# Side-chain swaps in a minibinder against a tetracyclin repressor-like protein

The target was a tetracyclin repressor-like C-terminal domain-containing protein from a marine metagenome.

Target sequence: MADIAASVGCSLRTLYDLAPSRDELVLTVIDRNLRRIGRRAISAVQPDLDPLAVIRSYLMAANLAVAATTPAFARDQAATPATHRLVTAHSDYLVAITRTLLDLAVERGDIAPTDTAAVARVVAGLGAMFALPENLETIDSTPKEAADAMVDVILRGLTTGA

Starting minibinder: MSEKQFFAIYQIELMLEEVEEVLKKTKDPEEREEAKALMKYLREILEELESGGEDGGDDDDPPELLRKAIKKFFKFMFKKAK

In silico complex, binder last:
């Protein structure tokens, strides 16, 4: 609950007054984040951008969602069935966007042909993976820092040169 | 309605909003017709998702429908950029 309050910038008491249950509050936050990520992916399309630049932009934004994750919050998320299914559906959406943009990058010649489904699974899932309770204290970076860095490494490795 | 259907519907509605903005602002007749065609396509996917697919059985599941929508949407948007 404290993590959610920090995410929306209000006190824990205020959150309980606004939402009838913890599950409803988590669903509201996820819905808001989904809208923000979708708009960022859509609004990142500009005349001088390419698909890889769009991927970087929205994944960096999506990885903000794990910037302050604690082990307690991660366990609570996993223990709530409706919340878990919603988070999984959100993850599947990020993978679908990422795969589509990688396929466009291959089609344009920005990167060589590759298993874009596999790459998308990895790069779009890094934030959640680093935010797992068992992983949080095994690395020196925050989940967001690690995810952003690895996205950059992987995407650079896909290019045929600049 | 499953969580996967819910998210797919939300994302397609966002795409419709963006294509509608292009349609309102464009002065290019070809872009206008492409935007109209894309909006029709996205609405057809939305109807399929909202029907639940229980009767058909042959229709793609929600993640596959969303992928098709994403592909058409981003191809339209990146063609606009070039």
């Amino acid at each position: 609950m404290a993590d959610i309050a920090a995410s929306v910038g209000c006190s824990l008491r205020t959150l309980y007054d606004l939402a009838p249950s913890r599950d409803e509050l988590v669903l509201t936050v996820i819905d808001r984040n989904l809208r923000r990520i979708g708009r960022r992916a859509i609004s990142a399309v500009q005349p001088d951008l390419d698909p890889l630049a769009v991927i970087r932009s929205y994944l960096m934004a999506a990885n903000l969602a794990v910037a302050a994750t604690t082990p307690a919050f991660a366990r609570d998320q996993a223990a709530t069935p409706a919340t878990h299914r919603l988070v999984t559906a959100h993850s599947d959406y990020l993978v679908a966007i990422t795969r589509t943009l990688l396929d466009l990058a291959v089609e344009r010649g920005d990167i060589a042909p590759t298993d874009t489904a596999a790459v998308a699974r990895v790069v779009a899932g890094l934030g959640a993976m680093f935010a797992l309770p068992e992983n949080l204290e095994t690395i020196d970076s925050t989940p967001k820092e690690a995810a952003d860095a690895m996205v950059d490494v992987i995407l650079r490795g896909l290019t045929t040169g600049a | 309605m499953s969580e996967k259907q819910f998210f797919a519907i939300y994302q397609i509605e966002l795409m419709l909003e963006e294509v509608e903005e292009v349609l309102k602002k464009t002065k290019d007749p070809e872009e206008r017709e492409e935007a109209k065609a894309l909006m029709k396509y996205l609405r057809e996917i939305l109807e399929e998702l909202e029907s639940g697919g229980e009767d058909g059985g042959d229709d793609d599941d929600p993640p596959e429908l969303l992928r098709k929508a994403i592909k058409k949407f981003f191809k339209f948007m990146f063609k606009k950029a070039k």

All structures and binding effects were predicted by computer, not measured.

## The aromatic residues of binder helices 1 and 3

Predicted affinity with valine in place of the binder's Glu3, methionine in place of Phe73 and tyrosine in place of Phe74 turned out lower. Glu3 had formed a salt bridge with target Arg85, while the phenylalanines had rested against target Ile42, Val45 and Leu101. The mutant could not be placed reliably on the target, so the swap responsible was unclear.

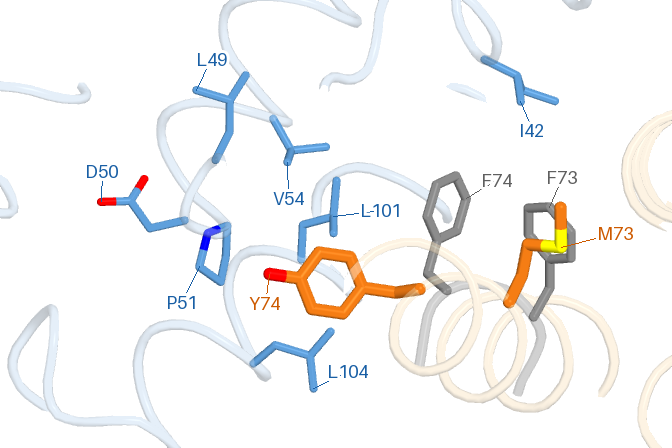
Tyrosine in place of Phe74 and methionine in place of Phe73, with target Ile42, Val54, Leu101 and Leu104; old side chains are gray, new ones orange and target residues blue. Here and below, any dashes link polar atoms that lie close in one sampled model; the text goes by what most predictions agree on, which may be fewer bonds.

Computed affinity with glutamate in place of Phe6 stood above that of the starting design, and the swap was kept. Phe6 had made no lasting contact, and Glu6 only grazed target Arg35. Elsewhere, binder Lys4, Gln11 and Leu14 gained packing on target Ala89, Gly38 and Ile42, respectively, so the benefit may have been indirect.

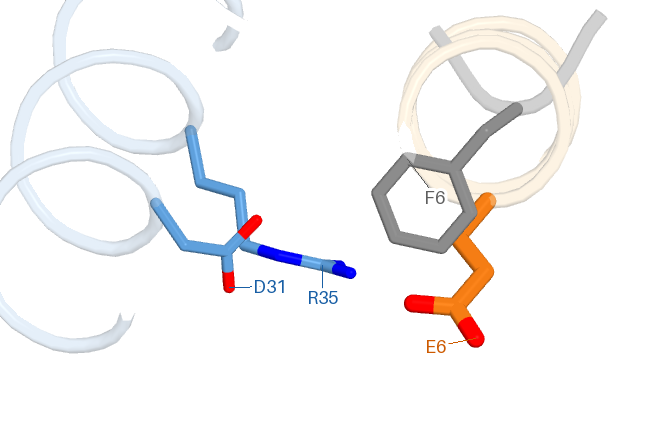
Glutamate in place of Phe6, with target Asp31 and Arg35.

The binder next took leucine in place of Phe7 and valine in place of Leu14, and its predicted affinity rose. Phe7 had contacted target Leu34, His90 and Tyr93, whereas Leu7 lay against Ala89 and His90. Val14 retained the packing on target Arg39 and Ile42. The smaller side chains may have let helix 1 settle differently: binder Tyr10 gained a hydrogen bond to the target's Arg35 backbone, and Glu18 one to Ser43. Both swaps were carried forward.

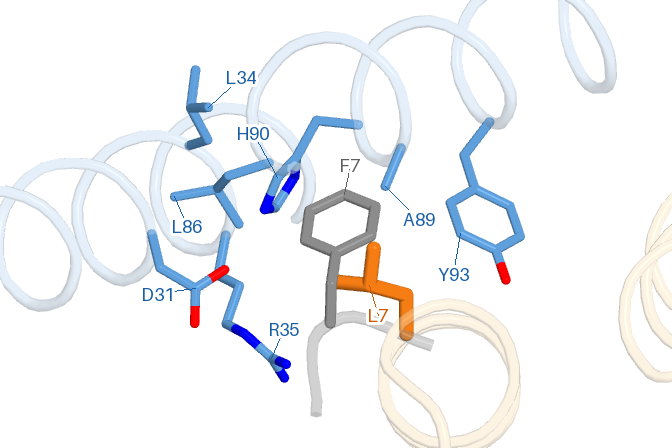
Leucine in place of Phe7, with target Leu34, Ala89, His90 and Tyr93.

## Contacts around target Ile42, Ala89 and Ile97

Predicted binding with leucine in place of Val22 and glutamine in place of Phe73 turned out far weaker. Neither residue at binder position 22 had a stable target contact. Phe73 had leaned on target Ile42, which Gln73 scarcely reached, and binder Val14 lost Ile42 too. Poorer cover of this nonpolar side chain was a plausible cause, though Leu22 might have disturbed the binder itself.

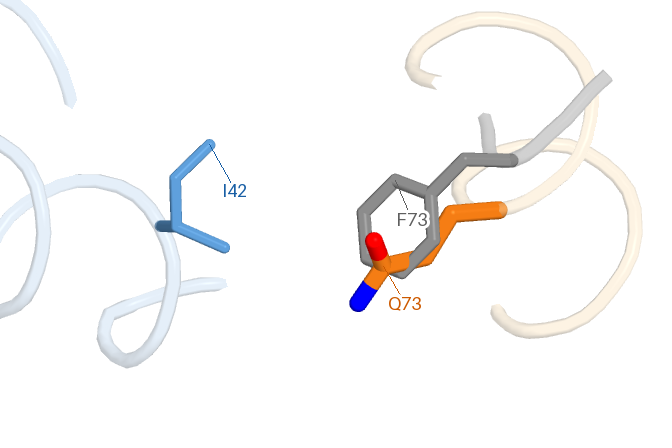
Glutamine in place of Phe73, with target Ile42.

Modelled affinity with methionine in place of Gln5 and lysine in place of Ile70 stood far below that of the best design so far. Gln5 had lain outside the interface, while Ile70 had covered target Ala96, Ile97 and Thr100. No dependable complex emerged. Burying a charge there would probably be costly, but the lysine was not tested alone.

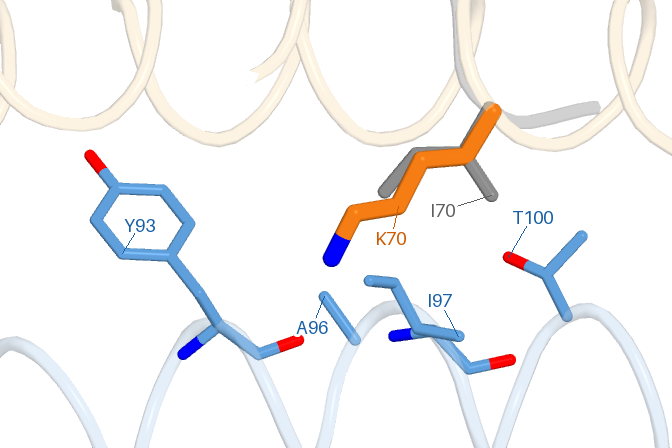
Lysine in place of Ile70, laid onto the earlier design's pose, with target Tyr93, Ala96, Ile97 and Thr100.

The next mutant carried methionine in place of Leu7 and aspartate in place of Met77, and its predicted affinity fell sharply. Leu7 had packed against target Ala89 and His90, and Met77 had brushed Val45. The mutant's position on the target was uncertain. A carboxylate beside nonpolar Val45 could have been unfavorable, as could a more flexible side chain at position 7.

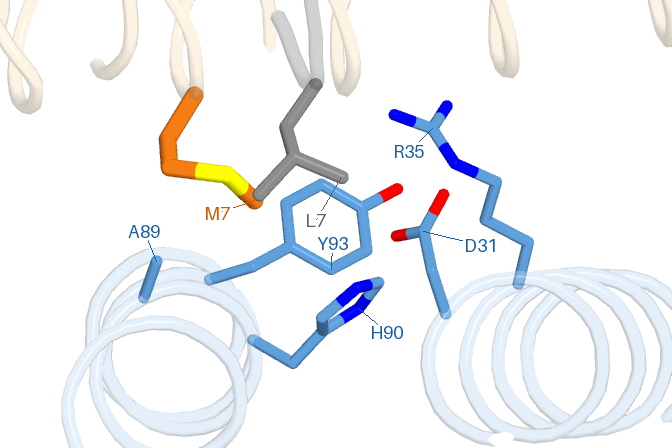
Methionine in place of Leu7, with target Arg35, Ala89, His90 and Tyr93.

Computed affinity with aspartate in place of Leu7, leucine in place of Ile70 and tryptophan in place of Phe74 turned out much lower. All had been packing residues, with Phe74 nestled among target Val45, Ile97 and Leu101. Again the model found no convincing arrangement. Charge at position 7 or excess bulk at 74 might have been responsible, and a contribution from Leu70 could not be excluded.

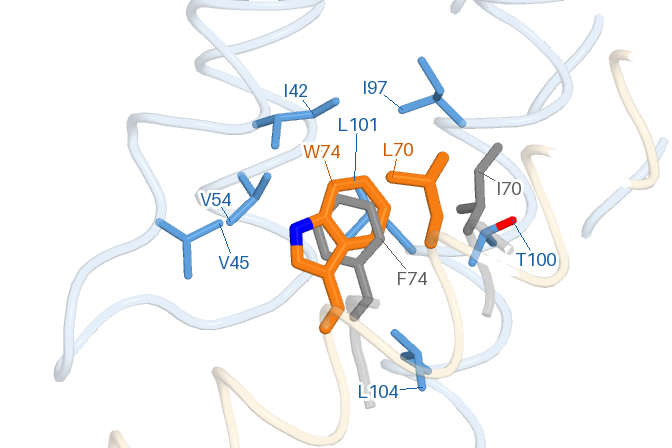
Tryptophan in place of Phe74 and leucine in place of Ile70, with target Val45, Ile97, Thr100 and Leu101.

## The target's arginines and its nonpolar patch

Predicted affinity with phenylalanine in place of Tyr10 and tyrosine in place of Phe73 stood about level with that of the best design so far. Phe10 gave up the hydrogen bond to the target's Arg35 backbone but packed along both Arg35 and Arg39. Tyr73 made only glancing contact with target Ile42. The effects were either small or offsetting, and neither swap was adopted.

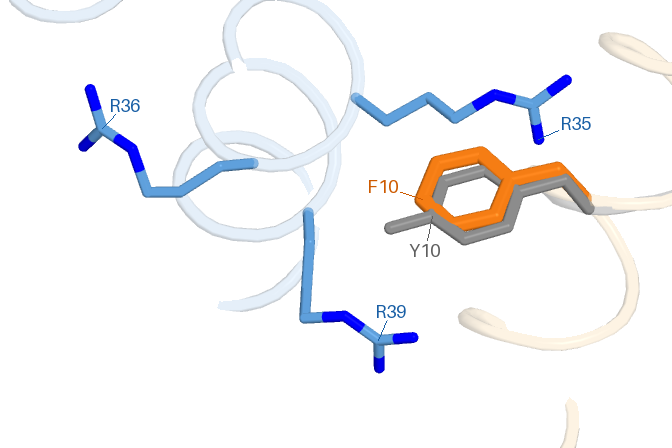
Phenylalanine in place of Tyr10, with target Arg35, Arg36 and Arg39.

The binder was then given leucine in place of Glu18 and glycine in place of Phe74, and its modelled affinity fell. Leu18 packed against target Ile42 and Ser43 but could not hydrogen-bond to the serine. Gly74 gave up the ring's packing on target Val45, Ile97 and Leu101, and glycine also tends to destabilize helices. A new salt bridge from binder Arg67 to target Asp103 evidently did not compensate.

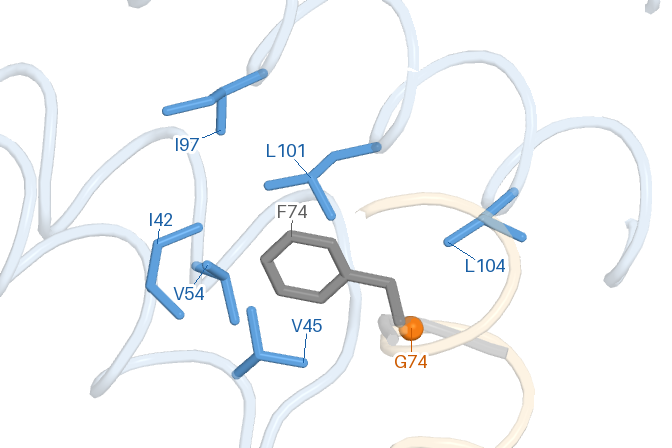
Glycine in place of Phe74, with target Val45, Val54, Ile97 and Leu101.

Predicted affinity with aspartate in place of Ala8 and glutamate in place of Tyr10 turned out lower. Unlike Ala8, Asp8 hydrogen-bonded to target Tyr93, and Glu10 formed salt bridges with target Arg35 and Arg39. These new contacts did not explain the drop. Exposed charge pairs often gain little over contact with water, and may not have made up for losing the aromatic ring.

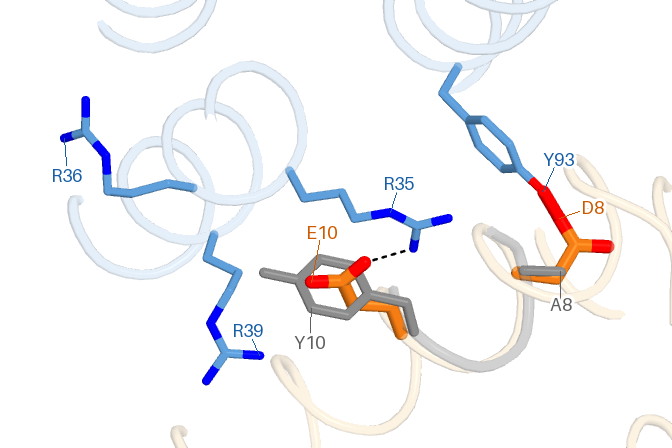
Glutamate in place of Tyr10 and aspartate in place of Ala8, with target Arg35, Arg39 and Tyr93.

Computed affinity with glutamate in place of Ala8 and arginine in place of Lys80 roughly matched that of the best design so far. Neither original residue had held a contact; Glu8 made none either, and Arg80 just skimmed target Pro47. A salt bridge appeared between binder Lys71 and target Glu107 without a clear benefit, and the swaps were left behind.

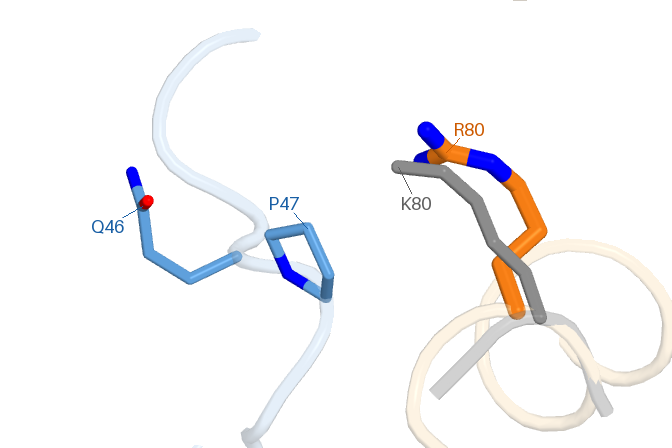
Arginine in place of Lys80, with target Gln46 and Pro47.

Another mutant combined phenylalanine in place of Tyr10, isoleucine in place of Glu18 and arginine in place of Phe78, and its predicted affinity fell steeply. No trustworthy complex was obtained. Phe78 had been surrounded by target Asp50, Pro51, Val54, Leu101 and Leu104, a mostly nonpolar pocket ill suited to a charge. Since Phe10 had been tolerated earlier, Arg78 was the likeliest cause, though Ile18 also removed the hydrogen bond to target Ser43.

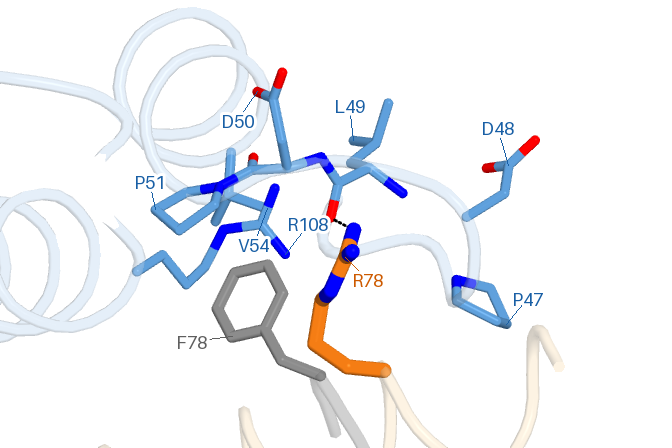
Arginine in place of Phe78, with target Asp50, Pro51 and Val54.

## The target helix from Asp92 to Glu107, and the Arg35 edge

Predicted affinity with isoleucine in place of Pro63 and arginine in place of Lys71 turned out higher, and both swaps were kept. Ile63 reached target Asp92, where the proline had made no firm contact. Lys71 had only grazed target Glu107, but Arg71 formed a salt bridge with it, and binder Lys4 gained another with Asp92. Lysine had bridged to Glu107 in earlier mutants without improving them, so that pairing was probably not the whole explanation.

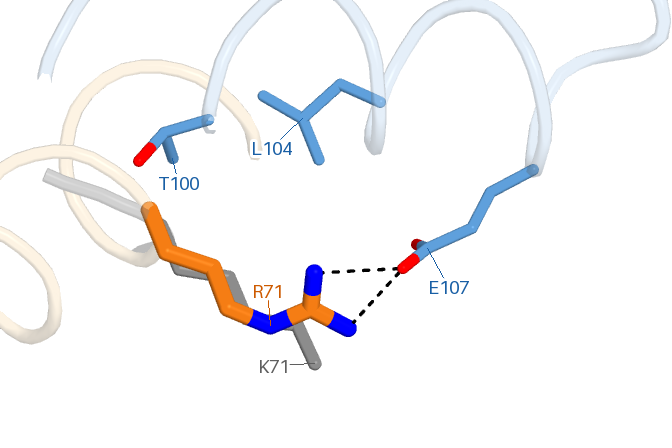
Arginine in place of Lys71, with target Thr100, Leu104 and Glu107.

Modelled affinity with tryptophan in place of Glu6 stood about level with that of the best design so far. Both side chains made only marginal contact with target Arg35, suggesting that the negative charge was not essential here. Glu6 was retained.

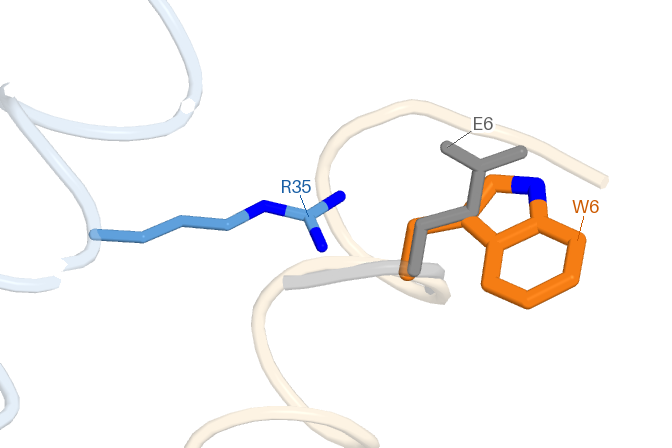
Tryptophan in place of Glu6, with target Arg35.

The binder then received valine in place of Leu66 and glutamine in place of Ile70, and its predicted affinity rose. Val66 stayed against target Tyr93. Gln70 preserved the packing on target Ile97 and Thr100 and added a hydrogen bond to the threonine, suggesting that this site could accommodate a neutral polar group. Binder Lys4 also replaced Gln11 as a hydrogen-bond partner of Tyr93. Both swaps were carried forward.

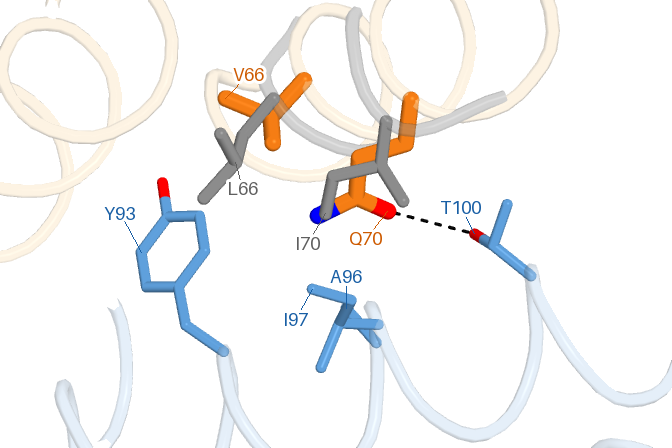
Glutamine in place of Ile70 and valine in place of Leu66, with target Tyr93, Ala96, Ile97 and Thr100.

Computed affinity with phenylalanine in place of Tyr10, asparagine in place of Gln11 and leucine in place of Met77 turned out higher, and all were kept. Phe10 lay along target Arg35 and Arg39 without the tyrosine's hydrogen bonds. Asn11 withdrew from target Ile42 and barely met Tyr93, and Leu77 loosened the contact with Val45. These losses did not account for the gain. It may have come from a shift in helix 3, as binder Phe74, Phe78 and Ala81 newly reached target Val54, Leu49 and Asp48, respectively.

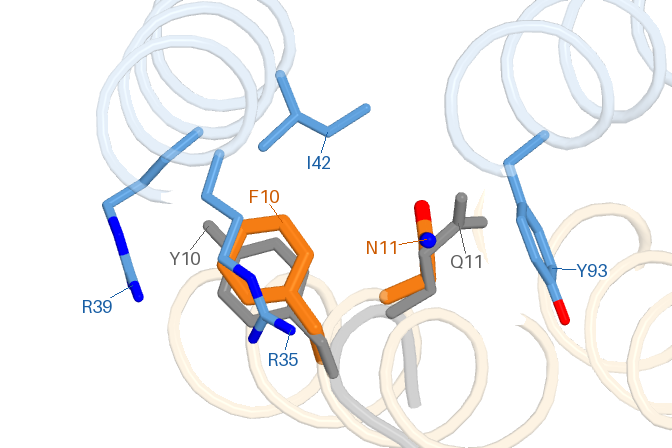
Phenylalanine in place of Tyr10 and asparagine in place of Gln11, with target Arg35, Arg39, Ile42 and Tyr93.

## The interface as a whole

This last mutant was the best design overall, with a confidently modelled interface and far higher predicted affinity than the starting design.

Final sequence: MSEKQELAIFNIEVMLEEVEEVLKKTKDPEEREEAKALMKYLREILEELESGGEDGGDDDDPIELVRKAQRKFFKFLFKKAK

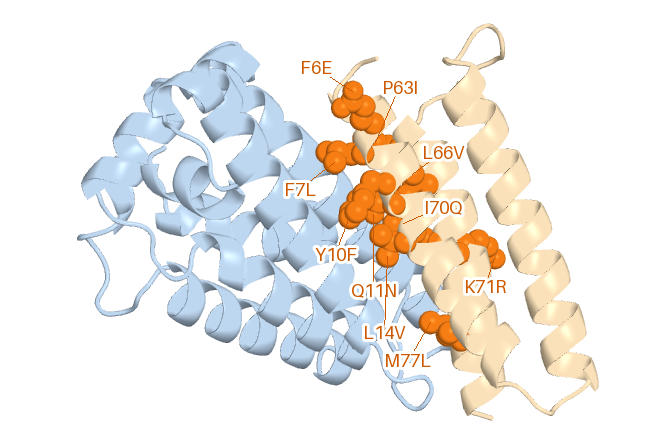
The whole final complex, with the target in pale blue, the binder in pale orange and side chains that differ from the start as orange spheres.

On binder helix 3, the predictions favored phenylalanine at 73 against target Ile42, and at 74 and 78 in the nonpolar patch around Val54 and Leu101. Beside these, they favored glutamine at 70 for target Thr100, aliphatic residues at 63 and 66 against Tyr93, and basic residues at 67, 71 and 75 facing Asp103 and Glu107.

On helix 1, they favored leucine at 7 against target Ala89 and His90, an aromatic ring at 10 along Arg35 and Arg39, and valine at 14 against Ile42. Binder Lys4 met target Tyr93, while Glu17 and Glu18 paired with Arg39 and Ser43.

Most swaps came in combination, so the cautions remained inferences. The predictions argued against charges at binder positions 7, 10, 70, 77 and 78, against enlarging or removing the ring at 74, and against non-aromatic residues at 73 or nonpolar ones at 18. They did not reliably reward extra salt bridges, least of all where packing was given up.